# Mutating an antibody Fv against a bacterial cold-shock domain

The target was a bacterial CSD (cold-shock domain)-containing protein, and the binder was an antibody Fv. All structures were computer models, and all effects on binding were predicted from them rather than measured.

Target: MKKRHTYDGEVKFFDPIKGFGFIKPNNKMDDLFFHTSAVVGEEVNDGDEVEFEVGQGPNGACAIHVKLIL

Starting design: VH: QITLKESGPTLVKPTQTLTLTCTVSGFSLTSYTVNWIRQPPGKALEWLGVIFRKGKKKYNAAFMSRLTITKDNSKNQVVLTMNNMDPVDTATYYCARLEHLEGSRYLDYWGQGTLVTVSS VL: DIQMTQSPSSLSASVGDRVTITCKASQDIGYDVAWYQQKPGKAPKLLIYDTSTRYTGVPDRFSGSGYGTDFTFTISSLQPEDIATYFCQQYYRSPSTFGQGTKLEIK

In silico complex, binder last:
């Protein structure tokens, strides 16, 4: 797969019932919404450190290809 | 120059607790995660666990009941503690740095390893 | 846990030969495979990550390919200094797991 520019951050919260969460980026970007379908590999939880790409969702920028930093 | 070095006892008796220290240089523990990995003689490497840059931990479920990883960012040290050692835990223990930029994740720098023998 | 099954377990080849080693994952892991070289008494040395990307300073005779469950590591023209054990790693999900290794000897 061709990789796009990535960022890192921390999962602010993840709601497994509603299937979404927000990431607090480590840079000065605003918090980013992500849907559970954007998560690659293993599930993420509150406070997990993640890498992600920025995509476009129905309500603006969102995180995609969300991966746990192991 | 980036280096990691494992230090601690090389001989441990069954039931005792192993404590190993990984001392790092050339990078900050606030910027990179460090993994603990071991290799029993003649066998595959086994991932033990990690302490994240901000201090959260994740352990291999096979070891999590007796494994603790801590760090001191100011001392450049990551510490592995493993309780209730058994002869099957005889292995070379490594610490390794994870690079995670641009979506890639790989262990680019490894310590030299330390052989820990568990026997009566 | 994701099992990485590596083959062959050992192999002997001549200088200049093409060498091929494979790893099979027990489930789809996308491209999340790395390959390492380990010489006796030394720590592993990263060669390939993300299936096919050579790490900095790694000679271009080392290459990798694959996707999903089947992965291949190739040395295009074997050199004497390539005597080592080679193994794969998946990092798709924790715990990260490793192949058992392939011991490569020069005959």
């Amino acid at each position: 797969m061709k990789k796009r520019h990535t960022y890192d951050g921390e999962v602010k919260f993840f709601d497994p019932i509603k299937g979404f969460g927000f990431i607090k980026p480590n840079n000065k970007m605003d918090d980013l919404f992500f849907h559970t379908s954007a998560v690659v590999g293993e599930e993420v939880n509150d406070g997990d450190e993640v890498e992600f790409e920025v995509g476009q969702g129905p309500n603006g920028a969102c995180a995609i290809h969300v991966k746990l930093i192991l | 120059q980036i280096t990691l070095k494992e230090s601690g006892p090389t001989l441990v008796k069954p039931t005792q607790t192993l404590t190993l220290t990984c001392t790092v240089s050339g990078f900050s523990l606030t910027s990179y995660t460090v993994n603990w990995i071991r290799q029993p003689p003649g066998k595959a490497l086994e991932w033990l666990g990690v302490i994240f840059r901000k201090g959260k931990k994740k352990y291999n479920a096979a070891f999590m009941s007796r494994l603790t990883i801590t760090k001191d960012n100011s001392k450049n040290q990551v510490v592995l503690t493993m309780n209730n050692m058994d002869p099957v835990d005889t292995a070379t223990y490594y610490c390794a740095r994870l690079e995670h930029l641009e979506g890639s994740r790989y262990l680019d720098y490894w310590g030299q390893g330390t052989l820990v023998t568990v026997s009566s | 846990d994701i099992q990485m099954t590596q083959s062959p377990s050992s192999l002997s080849a001549s200088v200049g030969d093409r060498v091929t080693i494979t790893c099979k994952a027990s489930q789809d892991i996308g491209y999340d495979v790395a390959w390492y070289q380990q010489k006796p008494g030394k720590a592993p040395k990263l060669l390939i990550y993300d299936t096919s990307t050579r790490y900095t300073g790694v000679p271009d005779r080392f290459s990798g390919s694959g996707y999903g469950t089947d992965f291949t590591f190739t040395i295009s023209s074997l050199q004497p200094e390539d005597i080592a054990t080679y193994f794969c790693q998946q990092y798709y999900r924790s715990p990260s797991t490793f192949g058992q290794g392939t011991k490569l000897e020069i005959k």

Numbering is sequential along each chain. Binder residues are marked heavy or light, and all others belong to the target.

In the starting model, heavy F52, L98 and H100 gathered around the target's hydrophobic tail, L68, I69 and L70. Basic residues in CDR-H2 formed salt bridges: heavy R53 with D8 and E49, heavy K54 with E10, heavy K56 with D48, and heavy K58 with E42. Light D32 paired with K67, and light Y92 covered V40 and G41. This design was the first parent, meaning the best design so far.

## 1. Light Y31→L

Light Y31, in CDR-L1, only grazed M1. Predicted binding after the mutation was on par with the parent's. The leucine found no stable partner, suggesting that the ring had contributed little. The parent was kept, as it was whenever a variant failed to beat it.

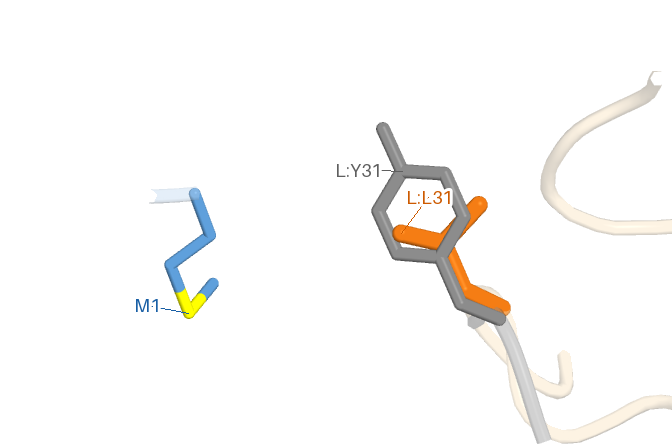
Light Y31→L beside M1, with the old side chain gray, the new one orange and target residues blue. Here and below, any dashes link polar atoms that lie close in one sampled model; the discussion ignores those that don't recur across predictions.

## 2. Heavy K56→R

Heavy K56 bridged to D48, lay against G47 and hydrogen-bonded to the D46 backbone. According to the model, arginine left binding unaffected. It kept all these contacts, so either long, positive side chain seemed to suit this acidic patch.

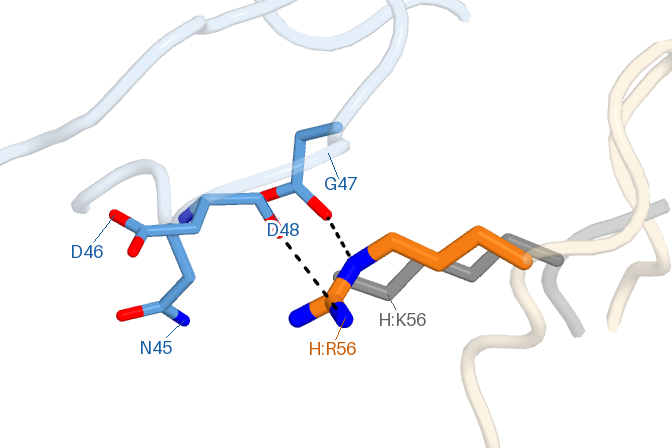
Heavy K56→R with N45, D46, G47 and D48.

## 3. Heavy E102→M

Heavy E102, in CDR-H3, brushed K3, R4, H5 and T6. With methionine, the Fv likely ranked below the parent as a binder. No reliable pose emerged to explain this, though a loose attraction to the basic stretch may have been lost.

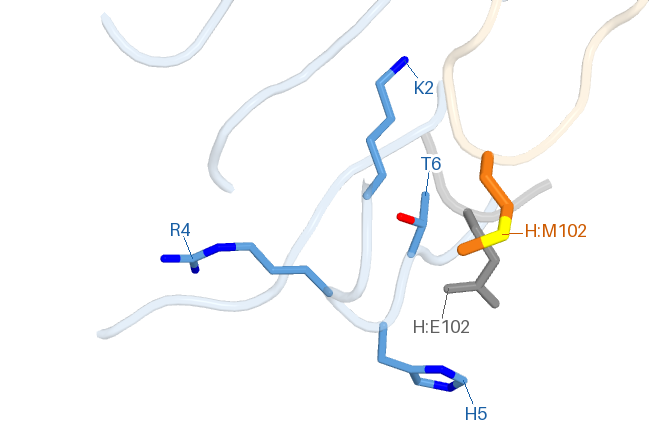
Heavy E102→M near K2, R4, H5 and T6.

## 4. Heavy L98→I

Heavy L98, in CDR-H3, rested on I69 and L70. Isoleucine was predicted to make little difference to binding. It touched the same residues, suggesting that the site tolerated different branching in a hydrophobe of equal size.

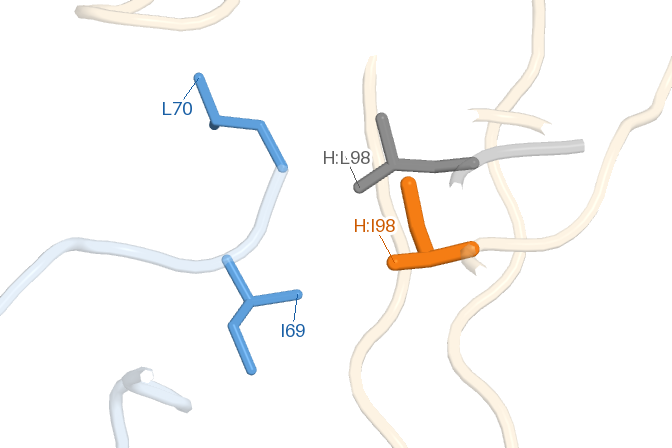
Heavy L98→I against I69 and L70.

## 5. Heavy R53→K + heavy L98→Y + light Y31→M

Heavy R53 paired with D8 and E49, heavy L98 met I69 and L70, and light Y31 grazed M1. Predicted binding was far worse than the parent's, and the complex could not be modelled with confidence. Tyrosine may have crowded the tail, or lysine may have spanned the two acids poorly, but neither was tested alone.

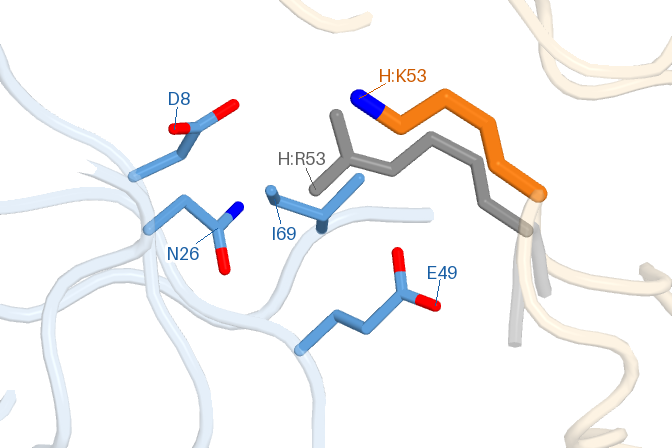
Heavy R53→K with D8, N26, E49 and I69.

## 6. Light D50→Q

Light D50, in CDR-L2, had no lasting contact with the target. In the model, glutamine left binding essentially unchanged. It found no partner either, so the charge appeared unimportant in this pose.

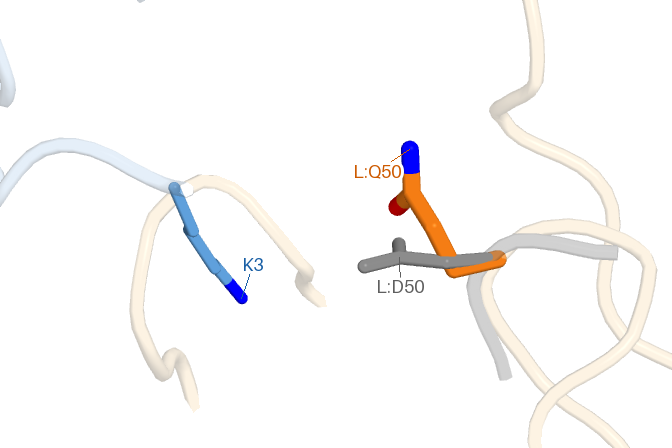
Light D50→Q near K3.

## 7. Heavy F52→Y + heavy G103→D + light D32→N

Heavy F52 lay against E49 and the tail, the heavy G103 backbone hydrogen-bonded to T6, and light D32 bridged to K67. The variant was predicted to rank far below the parent, and its pose was uncertain. Possible causes included a hydroxyl among hydrophobic residues, a less flexible CDR-H3 and a lost charge pair.

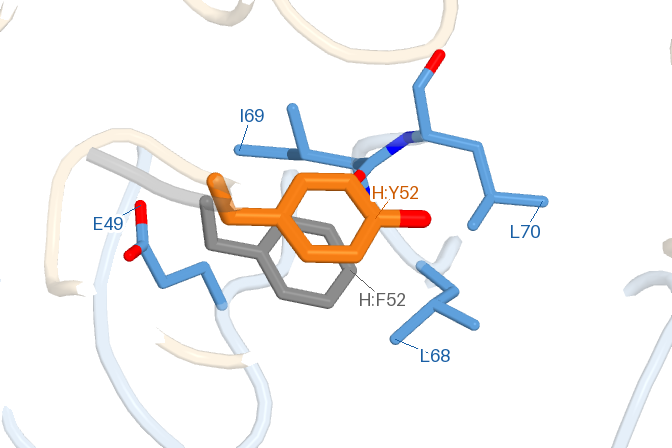
Heavy F52→Y laid onto the parent's pose, with E49, L68, I69 and L70.

## 8. Light Y92→F

Light Y92, in CDR-L3, covered V40 and G41. Removing its hydroxyl made no clear difference to predicted binding. Phenylalanine covered the same residues, which pointed to the ring as the useful part.

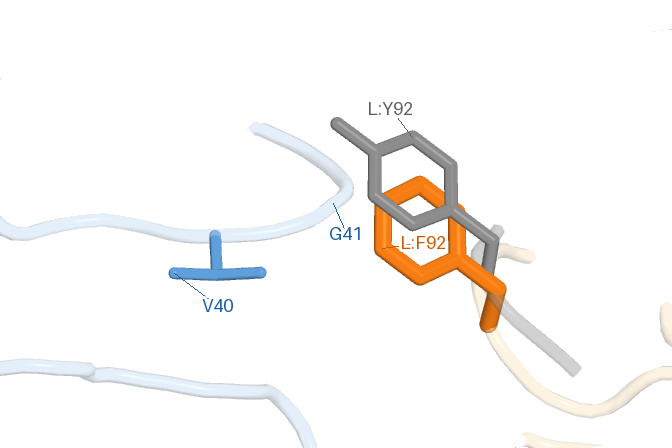
Light Y92→F over V40 and G41.

## 9. Light Y92→Q

The same ring over V40 and G41 was replaced with glutamine. Computed binding was worse than the parent's, with no dependable pose. A flexible, polar amide was probably a poor substitute for a flat aromatic face.

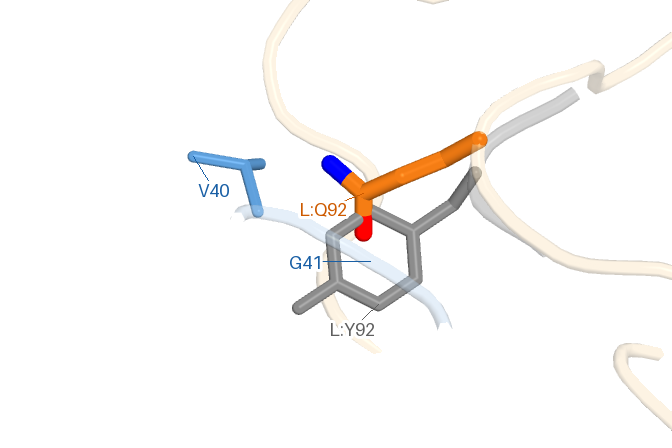
Light Y92→Q with V40 and G41.

## 10. Heavy L98→Q

Glutamine replaced heavy L98 beside I69 and L70. According to the model, binding decreased sharply, and the Fv could not be placed reliably. Since isoleucine had been tolerated, the likely cost was putting a polar group against nonpolar side chains.

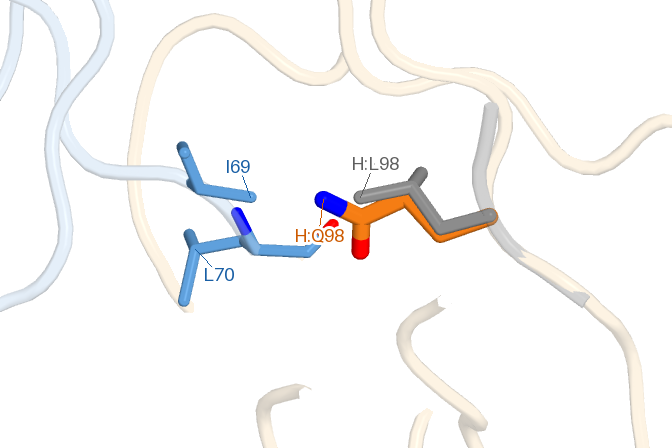
Heavy L98→Q laid onto the parent's pose, with I69 and L70.

## 11. Heavy K58→Y

Heavy K58 bridged to E42 and leaned on L68. With tyrosine, the Fv was expected to rank alongside the parent. The L68 contact survived without the salt bridge, so that charge pair seemed dispensable.

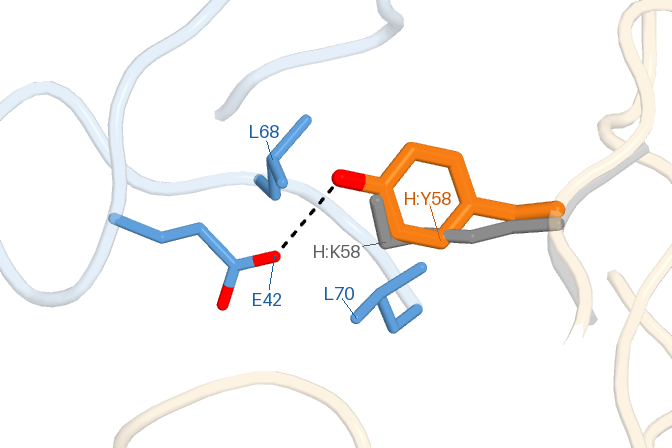
Heavy K58→Y with E42, L68 and L70.

## 12. Heavy G103→R + light Y92→N + light R93→N

Heavy G103 hydrogen-bonded to T6, light Y92 covered V40 and G41, and light R93 skimmed G41 and E42. Together the mutations were predicted to impair binding severely, and no trustworthy pose emerged. Losing the ring echoed trial 9, although the other mutations could also have contributed.

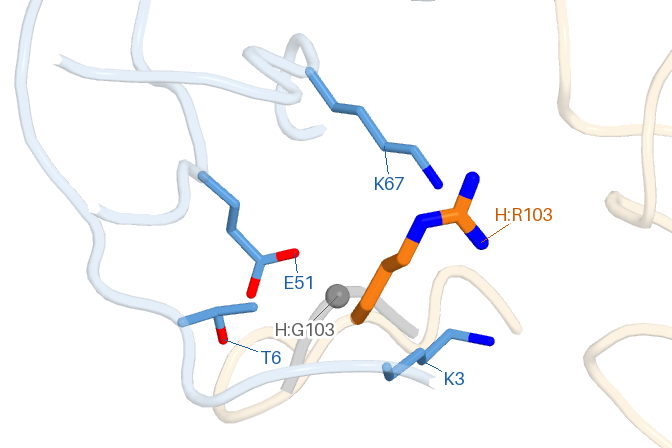
Heavy G103→R laid onto the parent's pose, with K3, T6, E51 and K67.

## 13. Heavy K58→V

Heavy K58, in contact with E42 and L68, was shortened to valine. Predicted binding was better than the parent's, and this variant became the parent.

Valine kept the L68 contact and gave up the salt bridge. Elsewhere, heavy H100 gained contact with D8 and a hydrogen bond to E51, while heavy F52 traded I69 for D48. Tyrosine had also removed the charge without benefit, so valine's compact shape may have let the loops settle differently.

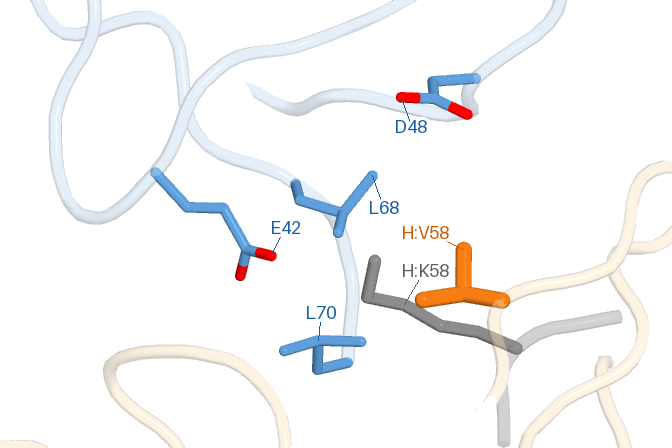
Heavy K58→V with E42, D48, L68 and L70.

## 14. Heavy F52→Y + heavy K56→H + heavy E102→G

Heavy F52 now touched D48, E49 and L68, heavy K56 held D46 through D48, and heavy E102 grazed K3. The model indicated a large decrease in binding and gave no reliable pose. Histidine, being mostly neutral, may have weakened the pairing with D48. Heavy F52→Y was shared with trial 7, but its own effect was not isolated.

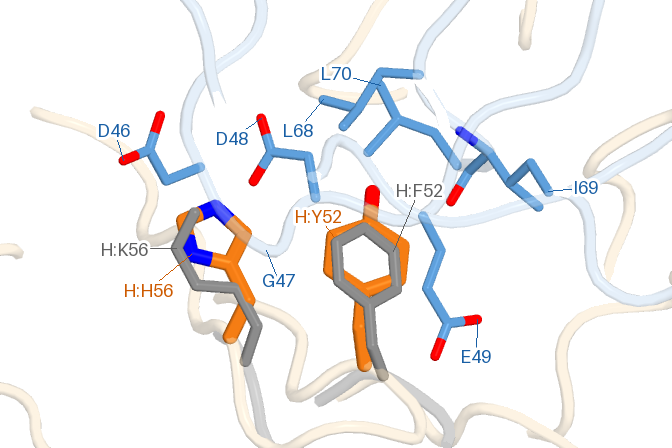
Heavy F52→Y + heavy K56→H laid onto the parent's pose, with D46 through E49 and L68 through L70.

## 15. Heavy S104→R + light Y91→F + light Y92→R

Heavy S104 brushed K3, light Y91 brushed L70, and light Y92 covered V40 and G41. The variant was predicted to rank below the parent.

The pose shifted. Light R92 touched V40 and made a backbone hydrogen bond with G41, while the other new residues made only glancing contacts. Heavy F52 left D48 and E49 for L70, and the new arrangement may have fitted less well overall.

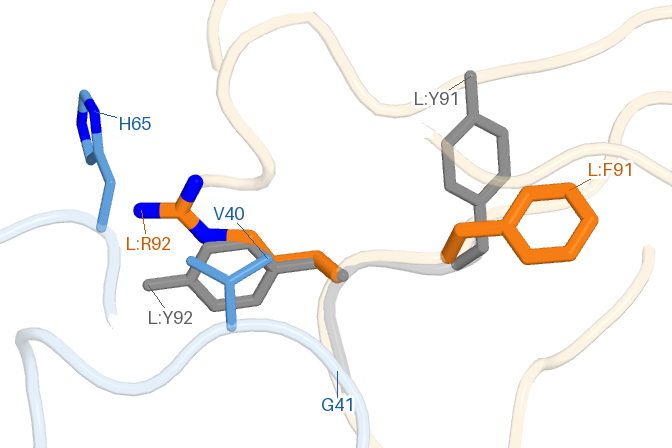
Light Y92→R + light Y91→F with V40, G41 and H65, the parent laid onto the new pose.

## 16. Heavy F52→M

Heavy F52, in CDR-H2, sat against D48, E49 and L68. Methionine was predicted to improve binding and was carried forward with heavy V58.

It lay along L68, I69 and L70. Heavy T33 and V50 closed on L70, with the threonine also hydrogen-bonding to its backbone, although heavy R53 lost its bridge to D8. A flexible hydrophobe probably followed the tail more closely than a rigid ring could.

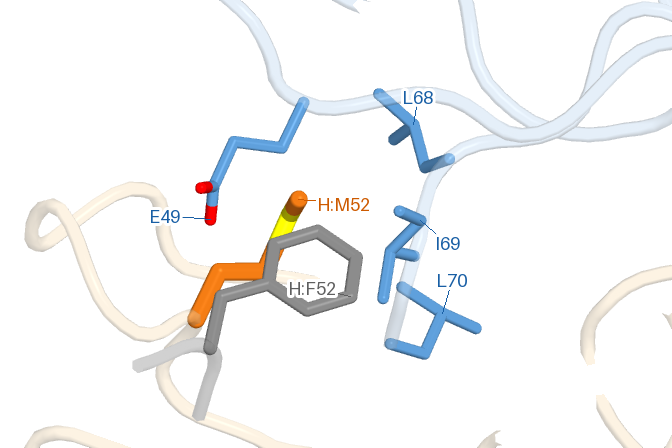
Heavy F52→M with E49, L68, I69 and L70, the previous parent laid onto the new pose.

## 17. Heavy V58→K + heavy E102→G + light D50→I

In this parent, heavy V58 touched E42 and L70, heavy E102 grazed T6, and light D50 bridged to K3. Computed binding was better than the parent's, and all three mutations were kept.

The restored heavy K58 touched the same residues as valine, and light I50 had no stable partner. The backbones of heavy G102 and G103 hydrogen-bonded to E51, the latter also to K67, and heavy R105 bridged to E42. Heavy M52 kept only L70. Glycine may have let CDR-H3 approach the target more closely, but no single mutation could be credited.

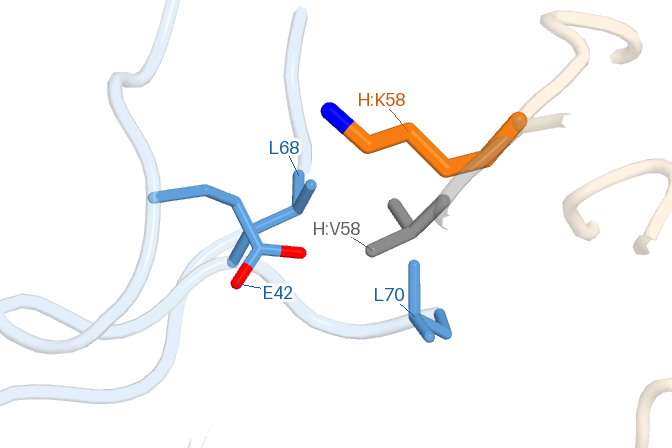
Heavy V58→K with E42, L68 and L70.

## 18. Heavy K56→H + heavy H100→Y + light R93→N

Heavy K56 held D48 and the D46 backbone, heavy H100 touched I69, and light R93 touched G41. According to the model, binding decreased greatly.

In a shifted pose, heavy H56 hydrogen-bonded to D48, heavy Y100 to E51, and light N93 to the E42 backbone. However, the D48 salt bridge was gone, and heavy T33 and V50 released L70. These losses probably outweighed the new bonds.

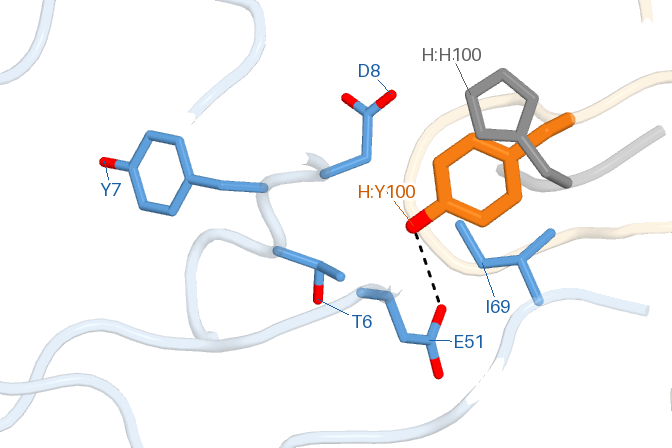
Heavy H100→Y with T6, Y7, D8, E51 and I69, the parent laid onto the new pose.

## The final design and the target's preferences

The best design came from trial 17 and was predicted to bind far better than the start, with a moderately confident interface. Its net mutations were heavy F52→M + heavy E102→G + light D50→I.

Final design: VH: QITLKESGPTLVKPTQTLTLTCTVSGFSLTSYTVNWIRQPPGKALEWLGVIMRKGKKKYNAAFMSRLTITKDNSKNQVVLTMNNMDPVDTATYYCARLEHLGGSRYLDYWGQGTLVTVSS VL: DIQMTQSPSSLSASVGDRVTITCKASQDIGYDVAWYQQKPGKAPKLLIYITSTRYTGVPDRFSGSGYGTDFTFTISSLQPEDIATYFCQQYYRSPSTFGQGTKLEIK

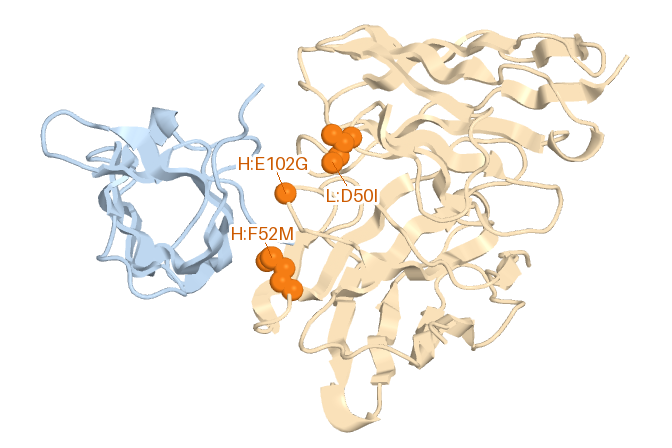
The final complex, with the target pale blue, the binder pale orange and side chains that differ from the start as orange spheres.

The predictions favored a nonpolar cradle for the target's tail, especially L70. That meant methionine at heavy 52 and leucine or isoleucine at heavy 98, supported by heavy T33 and V50. Around it, the best model paired heavy R53, K54 and K56 with target E49, E10 and D48, and light D32 with K67. Arginine also served at heavy 56.

An aromatic ring at light 92 suited V40 and G41, while glycines at heavy 102 and 103 offered their backbones to E51. Heavy 58 needed no salt bridge: valine helped in the starting background, yet the best design carried lysine.

The predictions argued against glutamine at heavy 98 or light 92, and methionine at heavy 102. Tyrosine at heavy 52 or 98, histidine at heavy 56 and charged residues at heavy 103 also warranted caution, though they were tested only in combinations.